Side-chain replacements in a minibinder against an AraC/XylS-type domain

The target is an HTH araC/xylS-type domain-containing protein from Actinomycetes.

Target sequence: MVEAMHDNLGDSFTADDMARTAVFSKYHFIRLFRQTTGVTPGRFLAALRIQEAQRLLLATDLSVAEISQRVGYASVGTFSSRFKLRVGLSPSAYREQACSSGTA

Starting binder sequence: PTELERAQRARQRYGRQIERALRRIIRLIRRGASAAALRRAERRLVRILRRARPVARIVFAGEPPSSDDDEEDKEVLRILERAGFNQ

Folding the sequences together gives this model.
Amino acid sequence: MVEAMHDNLGDSFTADDMARTAVFSKYHFIRLFRQTTGVTPGRFLAALRIQEAQRLLLATDLSVAEISQRVGYASVGTFSSRFKLRVGLSPSAYREQACSSGTA
Amino acid sequence: PTELERAQRARQRYGRQIERALRRIIRLIRRGASAAALRRAERRLVRILRRARPVARIVFAGEPPSSDDDEEDKEVLRILERAGFNQ
């Protein structure tokens, strides 16, 4: 919001009054994010979740279901589908690939 | 180490910065903070997003548009609502 109205000398109108009517909304955030980065916040969030899931799969013993919940998916099925789409392997196969390399 | 691998690491750092900036904005809204405070917090978020733009270009360069982009953003909206961002 522009501060031009803070020059009002009366006590009945202030910059704070303007702010209470110009709310930063979650919908404004969505548009701002897309316009500024060129990517939707949903795609950005999904990519972050998958990257963290890859780390947990390799660094911990947590089950796929536990990892799904930790990175924010309500459903293991949704998680597994999104993981395979972005990584090219299911979460189990991704972990197995790394563990097979190190089993010797 | 490739440019893609460096960009993926930077994406994680910007993700954390974006989350912190959003949590600050949500806190300010819940407290009824002044317009000036909210605008300063928004400018900080915009600066972070601008720095993340080149990284986003690299990381998402090969990805086709998803038919479910709107559904993914609905998930973000639900997350923000649970965090207290109700408008």
């Amino acid at each position: 919001m522009v501060e031009a109205m803070h020059d009002n000398l009366g006590d009945s109108f202030t910059a704070d009054d303007m702010a209470r009517t110009a709310v930063f909304s979650k919908y404004h955030f969505i548009r701002l994010f897309r316009q500024t980065t060129g990517v939707t916040p949903g795609r950005f969030l999904a990519a972050l979740r998958i990257q963290e899931a890859q780390r947990l799969l390799l660094a911990t013993d947590l089950s796929v279901a536990e990892i799904s919940q930790r990175v924010g998916y309500a459903s293991v099925g949704t998680f597994s589908s999104r993981f395979k789409l972005r990584v090219g392997l299911s979460p189990s196969a991704y972990r197995e690939q790394a563990c097979s390399s190190g089993t010797a | 180490p490739t440019e893609l691998e460096r960009a993926q690491r930077a994406r994680q750092r910007y993700g954390r910065q974006i989350e912190r900036a959003l949590r600050r904005i949500i806190r300010l809204i819940r407290r009824g903070a002044s317009a000036a405070a909210l605008r300063r917090a928004e400018r900080r978020l915009v600066r972070i997003l601008r720095r993340a733009r080149p990284v986003a270009r690299i990381v998402f360069a090969g990805e086709p548009p998803s038919s479910d982009d709107d559904e993914e953003d609905k998930e973000v909206l639900r997350i923000l609502e649970r965090a207290g961002f109700n408008q």

All structures and binding effects described here come from computational prediction, not laboratory measurement.

Round 1. Glutamine in place of Ile29, in the binder's first helix, is predicted to enhance affinity. Isoleucine only grazes target Phe24, whereas glutamine packs against it and hydrogen-bonds to its backbone. The amide probably suits this target loop because it offers a partner to exposed backbone. The variant becomes the working design.

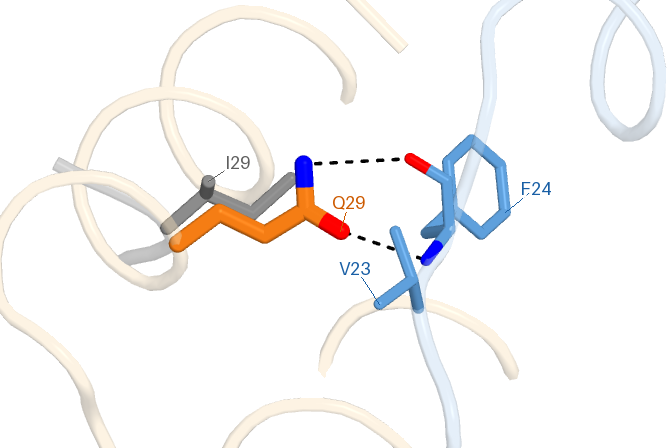
Glutamine in place of Ile29 beside target Val23 and Phe24, with the old side chain gray, the new one orange and target residues blue. The close-ups each come from a single predicted structure, whose polar contacts are dashed; only those that persist from model to model count as bonds in the text.

Round 2. The next replacement is isoleucine in place of Leu38, in the second helix. It leaves predicted binding about the same. A marginal contact with target Ala22 gives way to packing on target Val23, while the binder loses some contacts with target Leu48 and Arg82. The working design keeps leucine.

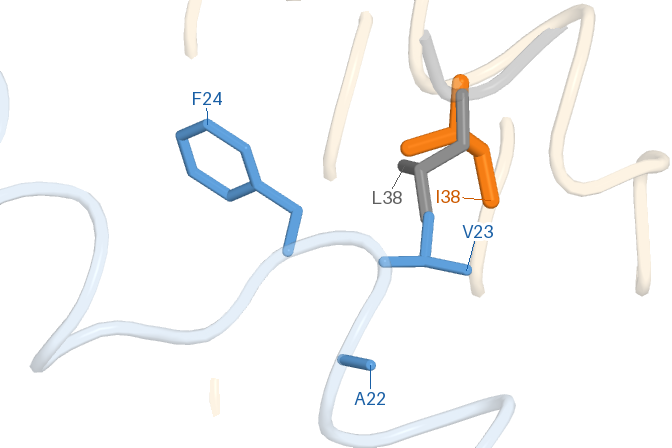
Isoleucine in place of Leu38, with target Ala22, Val23 and Phe24.

Round 3. Phenylalanine in place of Glu72 and valine in place of Leu80, both in the third helix, appear highly unfavorable to predicted binding. The variant cannot be placed reliably on the target. Glu72 forms salt bridges with target Arg82 and Arg86, which phenylalanine cannot do, and valine may be too short to reach target Lys26 and Phe29 as Leu80 does. Either could be responsible, and neither is kept.

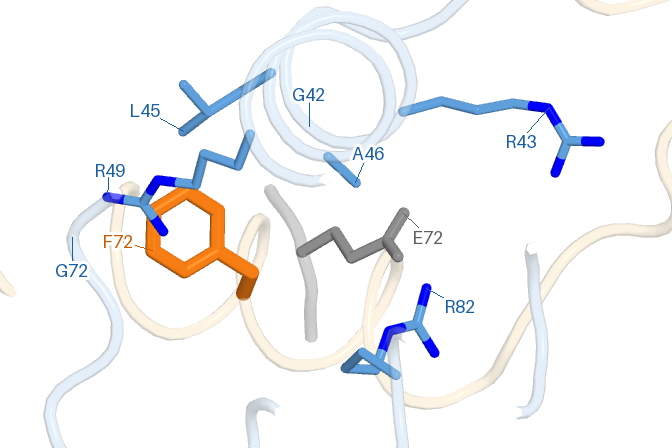
Phenylalanine in place of Glu72, overlaid on the earlier design's pose near target Gly42, Arg49 and Arg82.

Round 4. For lysine in place of Asp73, in the third helix, the prediction is a large loss of affinity. Aspartate hydrogen-bonds to the backbone of target Gly42, near the start of a helix, where a carboxylate is typically well suited. Lysine rests on target Tyr27 instead, and the salt bridge from binder Asp69 to target Arg43 also disappears. Positive charge is probably a poor match for this arginine-rich surface. Asp73 stays.

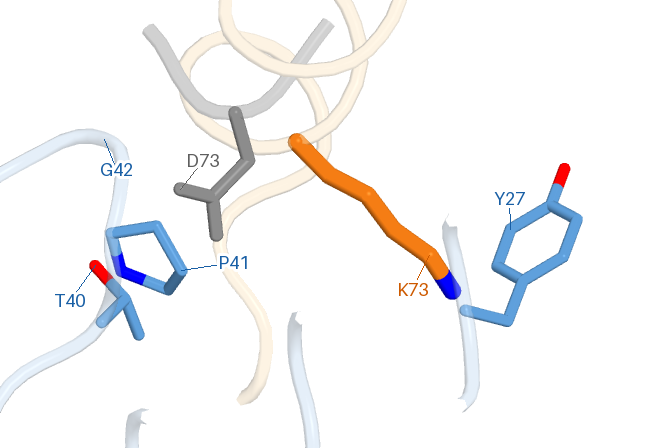
Lysine in place of Asp73, with target Tyr27, Thr40, Pro41 and Gly42.

Round 5. With phenylalanine in place of Leu22, tyrosine in place of Pro65 and serine in place of Asp73, predicted affinity falls sharply. No dependable binding arrangement emerges. Leu22, in the first helix, normally packs on target Phe29, while the loop residue Pro65 only brushes target Arg43. Losing the Asp73 carboxylate would fit round 4, but the new aromatic rings may also contribute. The variant is set aside.

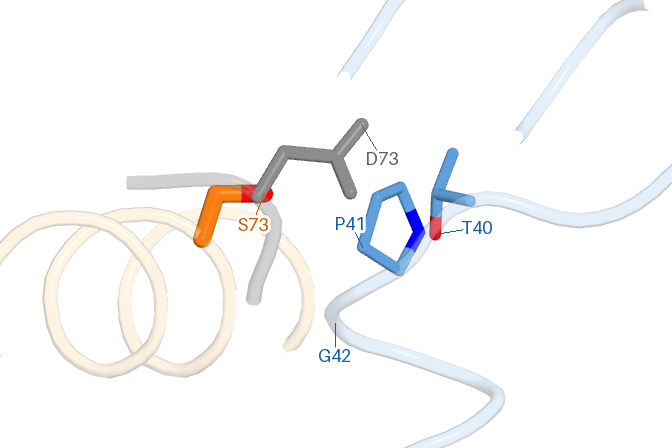
Serine in place of Asp73, with target Thr40, Pro41 and Gly42.

Round 6. Leucine in place of Ala35, in the second helix, is assessed as neutral for predicted binding. Neither side chain makes lasting contact with the target, so the added hydrophobic surface apparently has no partner. Alanine is retained.

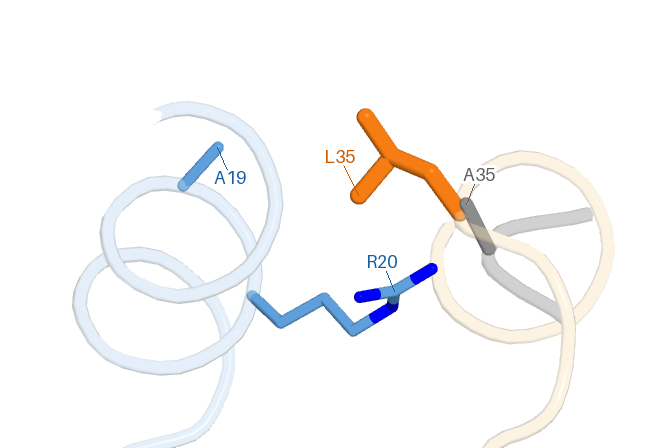
Leucine in place of Ala35, with target Ala19 and Arg20.

Round 7. Valine in place of Ile25 and glutamine in place of Leu45, in the first and second helices respectively, are classed as strongly affinity-reducing in the model. Valine loses isoleucine's packing on target Phe24, and glutamine scarcely reaches target Phe29, which also loses contact with binder Leu80. These rings seem to need full-sized nonpolar partners, although the two effects cannot be separated. Both replacements are dropped.

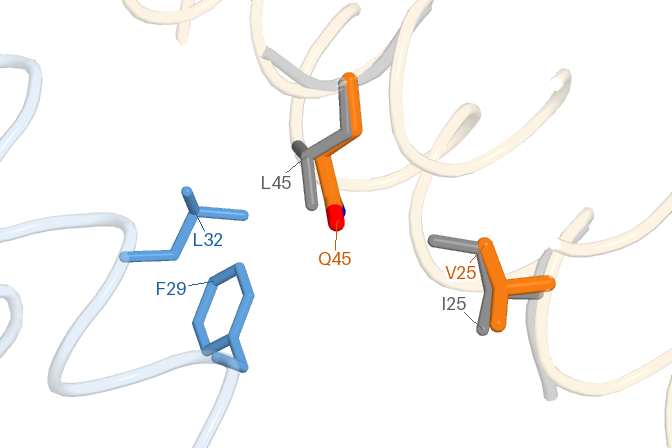
Glutamine in place of Leu45 and valine in place of Ile25, with target Phe29 and Leu32 and the old binder overlaid on the new pose.

Round 8. This round puts tyrosine in place of each of Val46, Arg53 and Ala56, along the second helix. Predicted binding suffers greatly, and the complex has no well-defined arrangement. The original residues lie against target Leu32, Thr37 and Phe44, respectively. The rings may crowd a closely fitted face, but no single position can be blamed. The working design is unchanged.

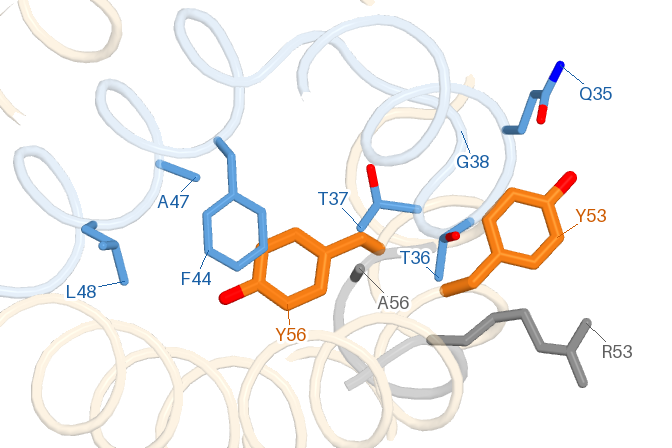
Tyrosine in place of Arg53 and Ala56, near target Thr36, Thr37 and Phe44.

Round 9. Glutamine in place of Ile79, in the third helix, appears unfavorable to predicted binding. Both side chains make only glancing contact with target Leu45 and Arg49, and contacts elsewhere are both gained and lost, so the interface offers no clear explanation. Isoleucine may support the binder's own helical structure or packing. It stays.

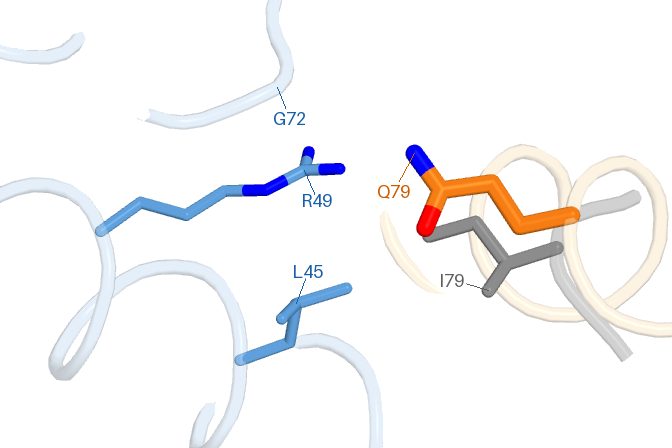
Glutamine in place of Ile79, with target Leu45, Arg49 and Gly72.

Round 10. For aspartate in place of Glu81, tryptophan in place of Phe85 and asparagine in place of Gln87, the prediction is a gain in affinity. Asp81, in the third helix, preserves the salt bridge to target Lys26, and Asn87 preserves a backbone hydrogen bond to it. In the terminal loop, Trp85 keeps phenylalanine's packing on target Phe24 and Lys26, extends it to Ser25 and Phe29, and hydrogen-bonds with both the Phe24 backbone and Lys26. The larger ring with its polar NH is a plausible contributor, but is not tested alone. All three enter the working design.

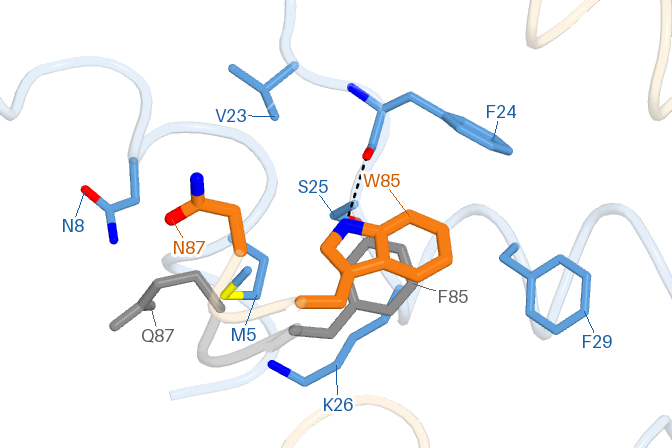
Tryptophan in place of Phe85 and asparagine in place of Gln87, near target Phe24, Ser25, Lys26 and Phe29.

Round 11. With threonine in place of Asp69, isoleucine in place of Asp73 and tyrosine in place of Asn87, predicted affinity drops steeply. The model finds no convincing placement for the binder. The replacements remove the carboxylates that engage target Arg43 and the Gly42 backbone, and add bulk where the binder's tail meets target Lys26. The result again fits a need for Asp73, without isolating it. None is adopted.

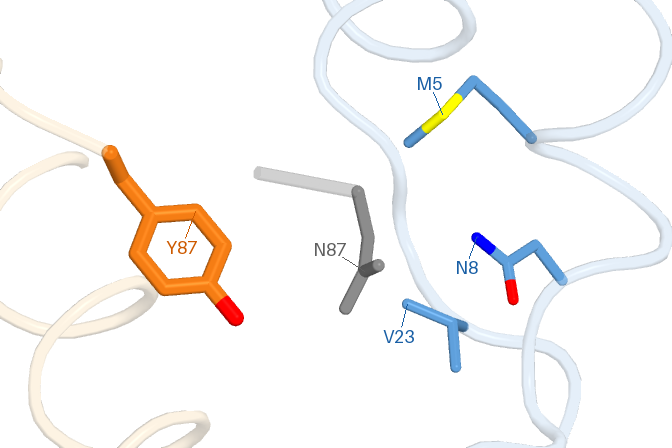
Tyrosine in place of Asn87, overlaid on the earlier design's pose near target Met5, Asn8 and Val23.

Round 12. Methionine in place of Gln8, in the first helix, and phenylalanine in place of Leu49, in the second, are together assessed as unfavorable for predicted binding. Met8 keeps a backbone hydrogen bond to target Gln51 and adds packing there. Phe49 retains leucine's contacts with target Leu32, Phe33, Thr36 and Thr37, and also reaches Phe29. These gains do not explain the outcome, though binder Gln12 does lose its hydrogen bond to target Gln51. The pair is discarded.

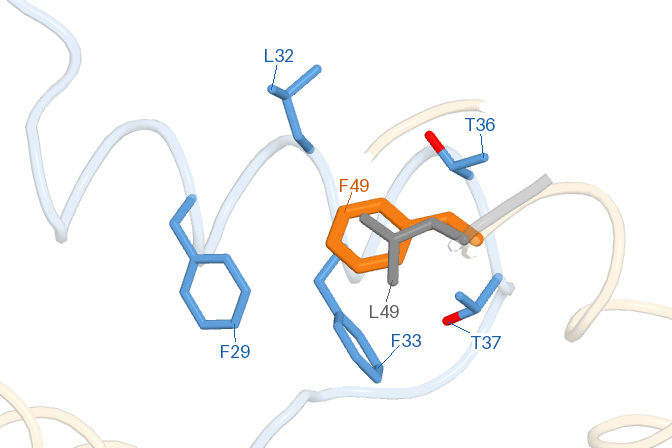
Phenylalanine in place of Leu49, with target Phe29, Leu32, Phe33, Thr36 and Thr37.

Round 13. Threonine in place of Val76, in the third helix, is classed as strongly affinity-reducing in the model. Valine packs on target Ile30, Pro41 and Leu45. Threonine loses Leu45, the binder shifts, and its first helix loses hydrogen bonds to target Gln51. Since the side chains are similar in shape, the likely cost is placing a hydroxyl in a nonpolar site. Valine remains.

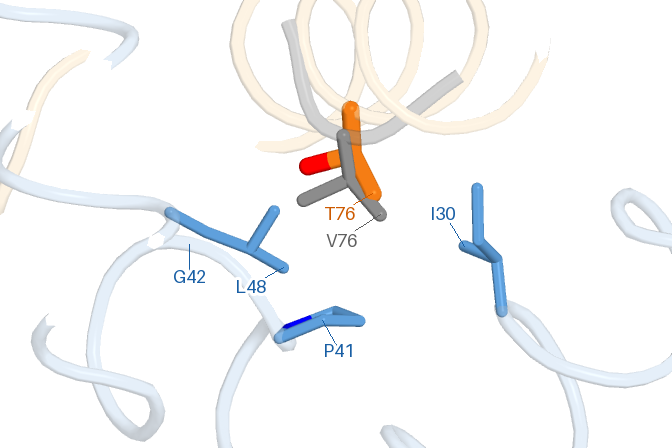
Threonine in place of Val76, with target Ile30, Pro41, Gly42 and Leu48 and the old binder overlaid on the new pose.

Round 14. The next variant has tyrosine in place of Ile18, tryptophan in place of Glu72 and tyrosine in place of Leu77. Predicted binding is much weaker, with no reliable structure for the complex. Ile18, in the first helix, normally packs on target Phe33 and Phe44, and Leu77, in the third, on target Lys26, Tyr27 and Ile30. Larger rings may not fit there, and tryptophan forfeits the salt bridge to target Arg82. The variant is not kept.

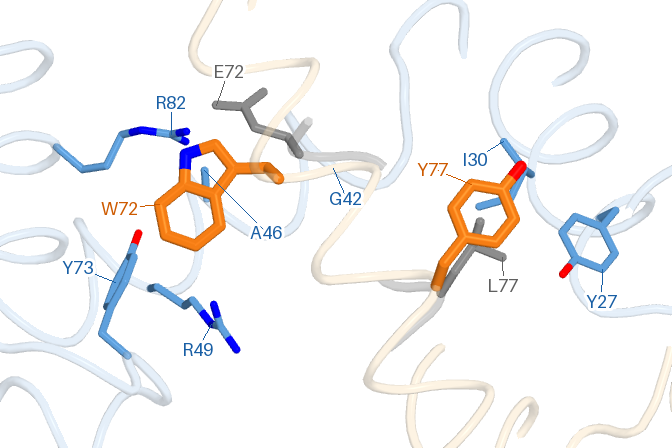
Tryptophan in place of Glu72 and tyrosine in place of Leu77, overlaid on the earlier design's pose near target Tyr27, Ile30 and Arg82.

Round 15. Valine in place of Ile18 appears unfavorable to predicted binding. One carbon shorter, it loses target Phe44 and only skims Phe33. Together with round 14, this suggests that the site suits an aliphatic side chain of isoleucine's size. Isoleucine stays.

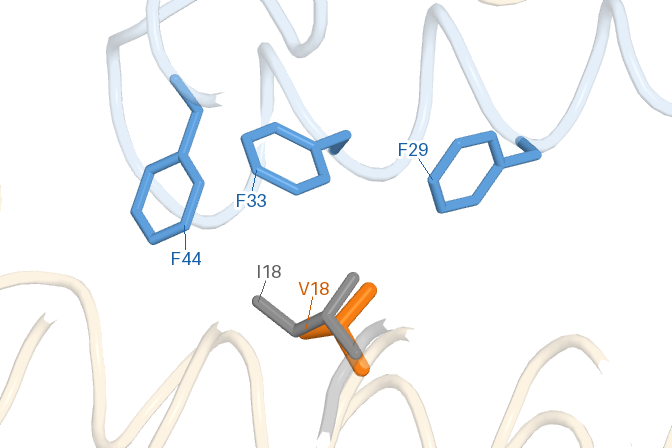
Valine in place of Ile18, with target Phe29, Phe33 and Phe44.

Round 16. For methionine in place of Arg11, in the first helix, and leucine in place of Asp68, in the third, the prediction is higher affinity. Methionine gives up a hydrogen bond to target Gln51 but keeps the packing on target Phe44, Ala47 and Leu48, a nonpolar patch that may prefer an uncharged partner. Leu68 packs on target Arg82, where aspartate has no persistent contact, and binder Glu71 gains a salt bridge to that arginine. The credit cannot be divided, and both are carried forward.

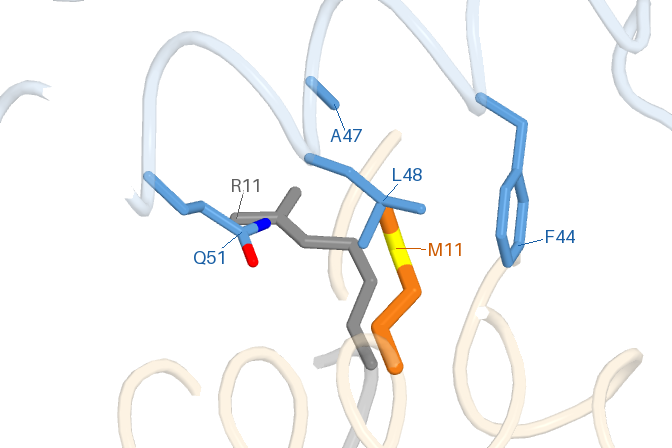
Methionine in place of Arg11, with target Phe44, Ala47, Leu48 and Gln51.

Round 17. With glutamine in place of Glu42, leucine in place of Phe60 and proline in place of Asp69, predicted affinity is roughly maintained. In the second helix, Gln42 still packs on target Phe24, while Leu60 keeps target Val39 but loses Arg43, Phe44 and Ala47. Pro69 gives up the salt bridge to target Arg43. New packing elsewhere, including binder Ala56 on target Phe44, may compensate. The working design stands.

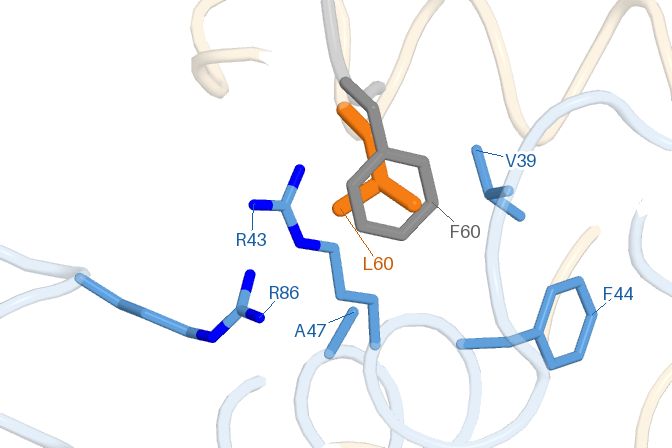
Leucine in place of Phe60, with target Val39, Arg43, Phe44, Ala47 and Arg86.

The best design is that of round 16, carrying Met11, Gln29, Leu68, Asp81, Trp85 and Asn87. Its interface is modelled with confidence, and it is predicted to bind far better than the starting design.

Final binder sequence: PTELERAQRAMQRYGRQIERALRRIIRLQRRGASAAALRRAERRLVRILRRARPVARIVFAGEPPSSLDDEEDKEVLRILDRAGWNN

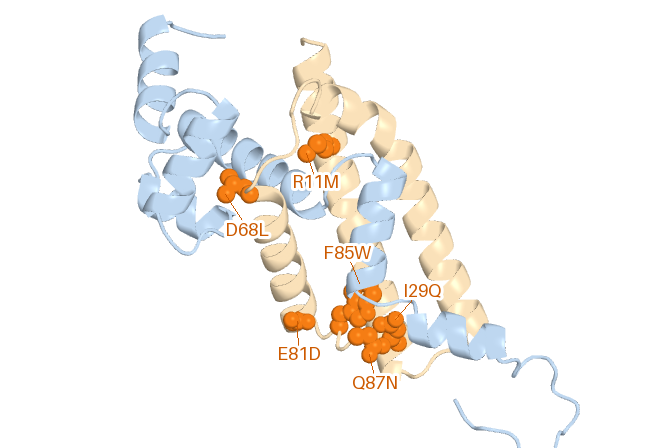
The final complex, with the target pale blue, the binder pale orange and side chains that differ from the start as orange spheres.

The predictions favor a closely fitted nonpolar core. Replacements made singly support binder Ile18 against target Phe33 and Phe44, and binder Val76 against target Ile30, Pro41 and Leu45. Binder Leu22, Ile25, Leu45, Leu49, Leu77 and Leu80 extend this core across target Phe24, Phe29, Ile30 and Phe33, though they are changed only in combinations. Methionine at binder position 11 appears to suit target Phe44, Ala47 and Leu48.

Around the core, the predictions favor acidic residues facing the target's basic ones. Binder Asp73, which bonds to the Gly42 backbone and finally pairs with Arg34, has the clearest support, followed by Glu72 at target Arg82, with Leu68 packing nearby. The target loop at Phe24 and Ser25 appears to reward side chains that reach its backbone, as binder Gln29 and Trp85 do, while Asp81 pairs with target Lys26. Binder positions 35 and 38 seem tolerant, as do 42, 60 and 69 when changed together.

The predictions argue against shortening core side chains or making them polar, reversing the charge at binder position 73, putting glutamine at 79, and introducing several bulky aromatics into the fitted interface at once.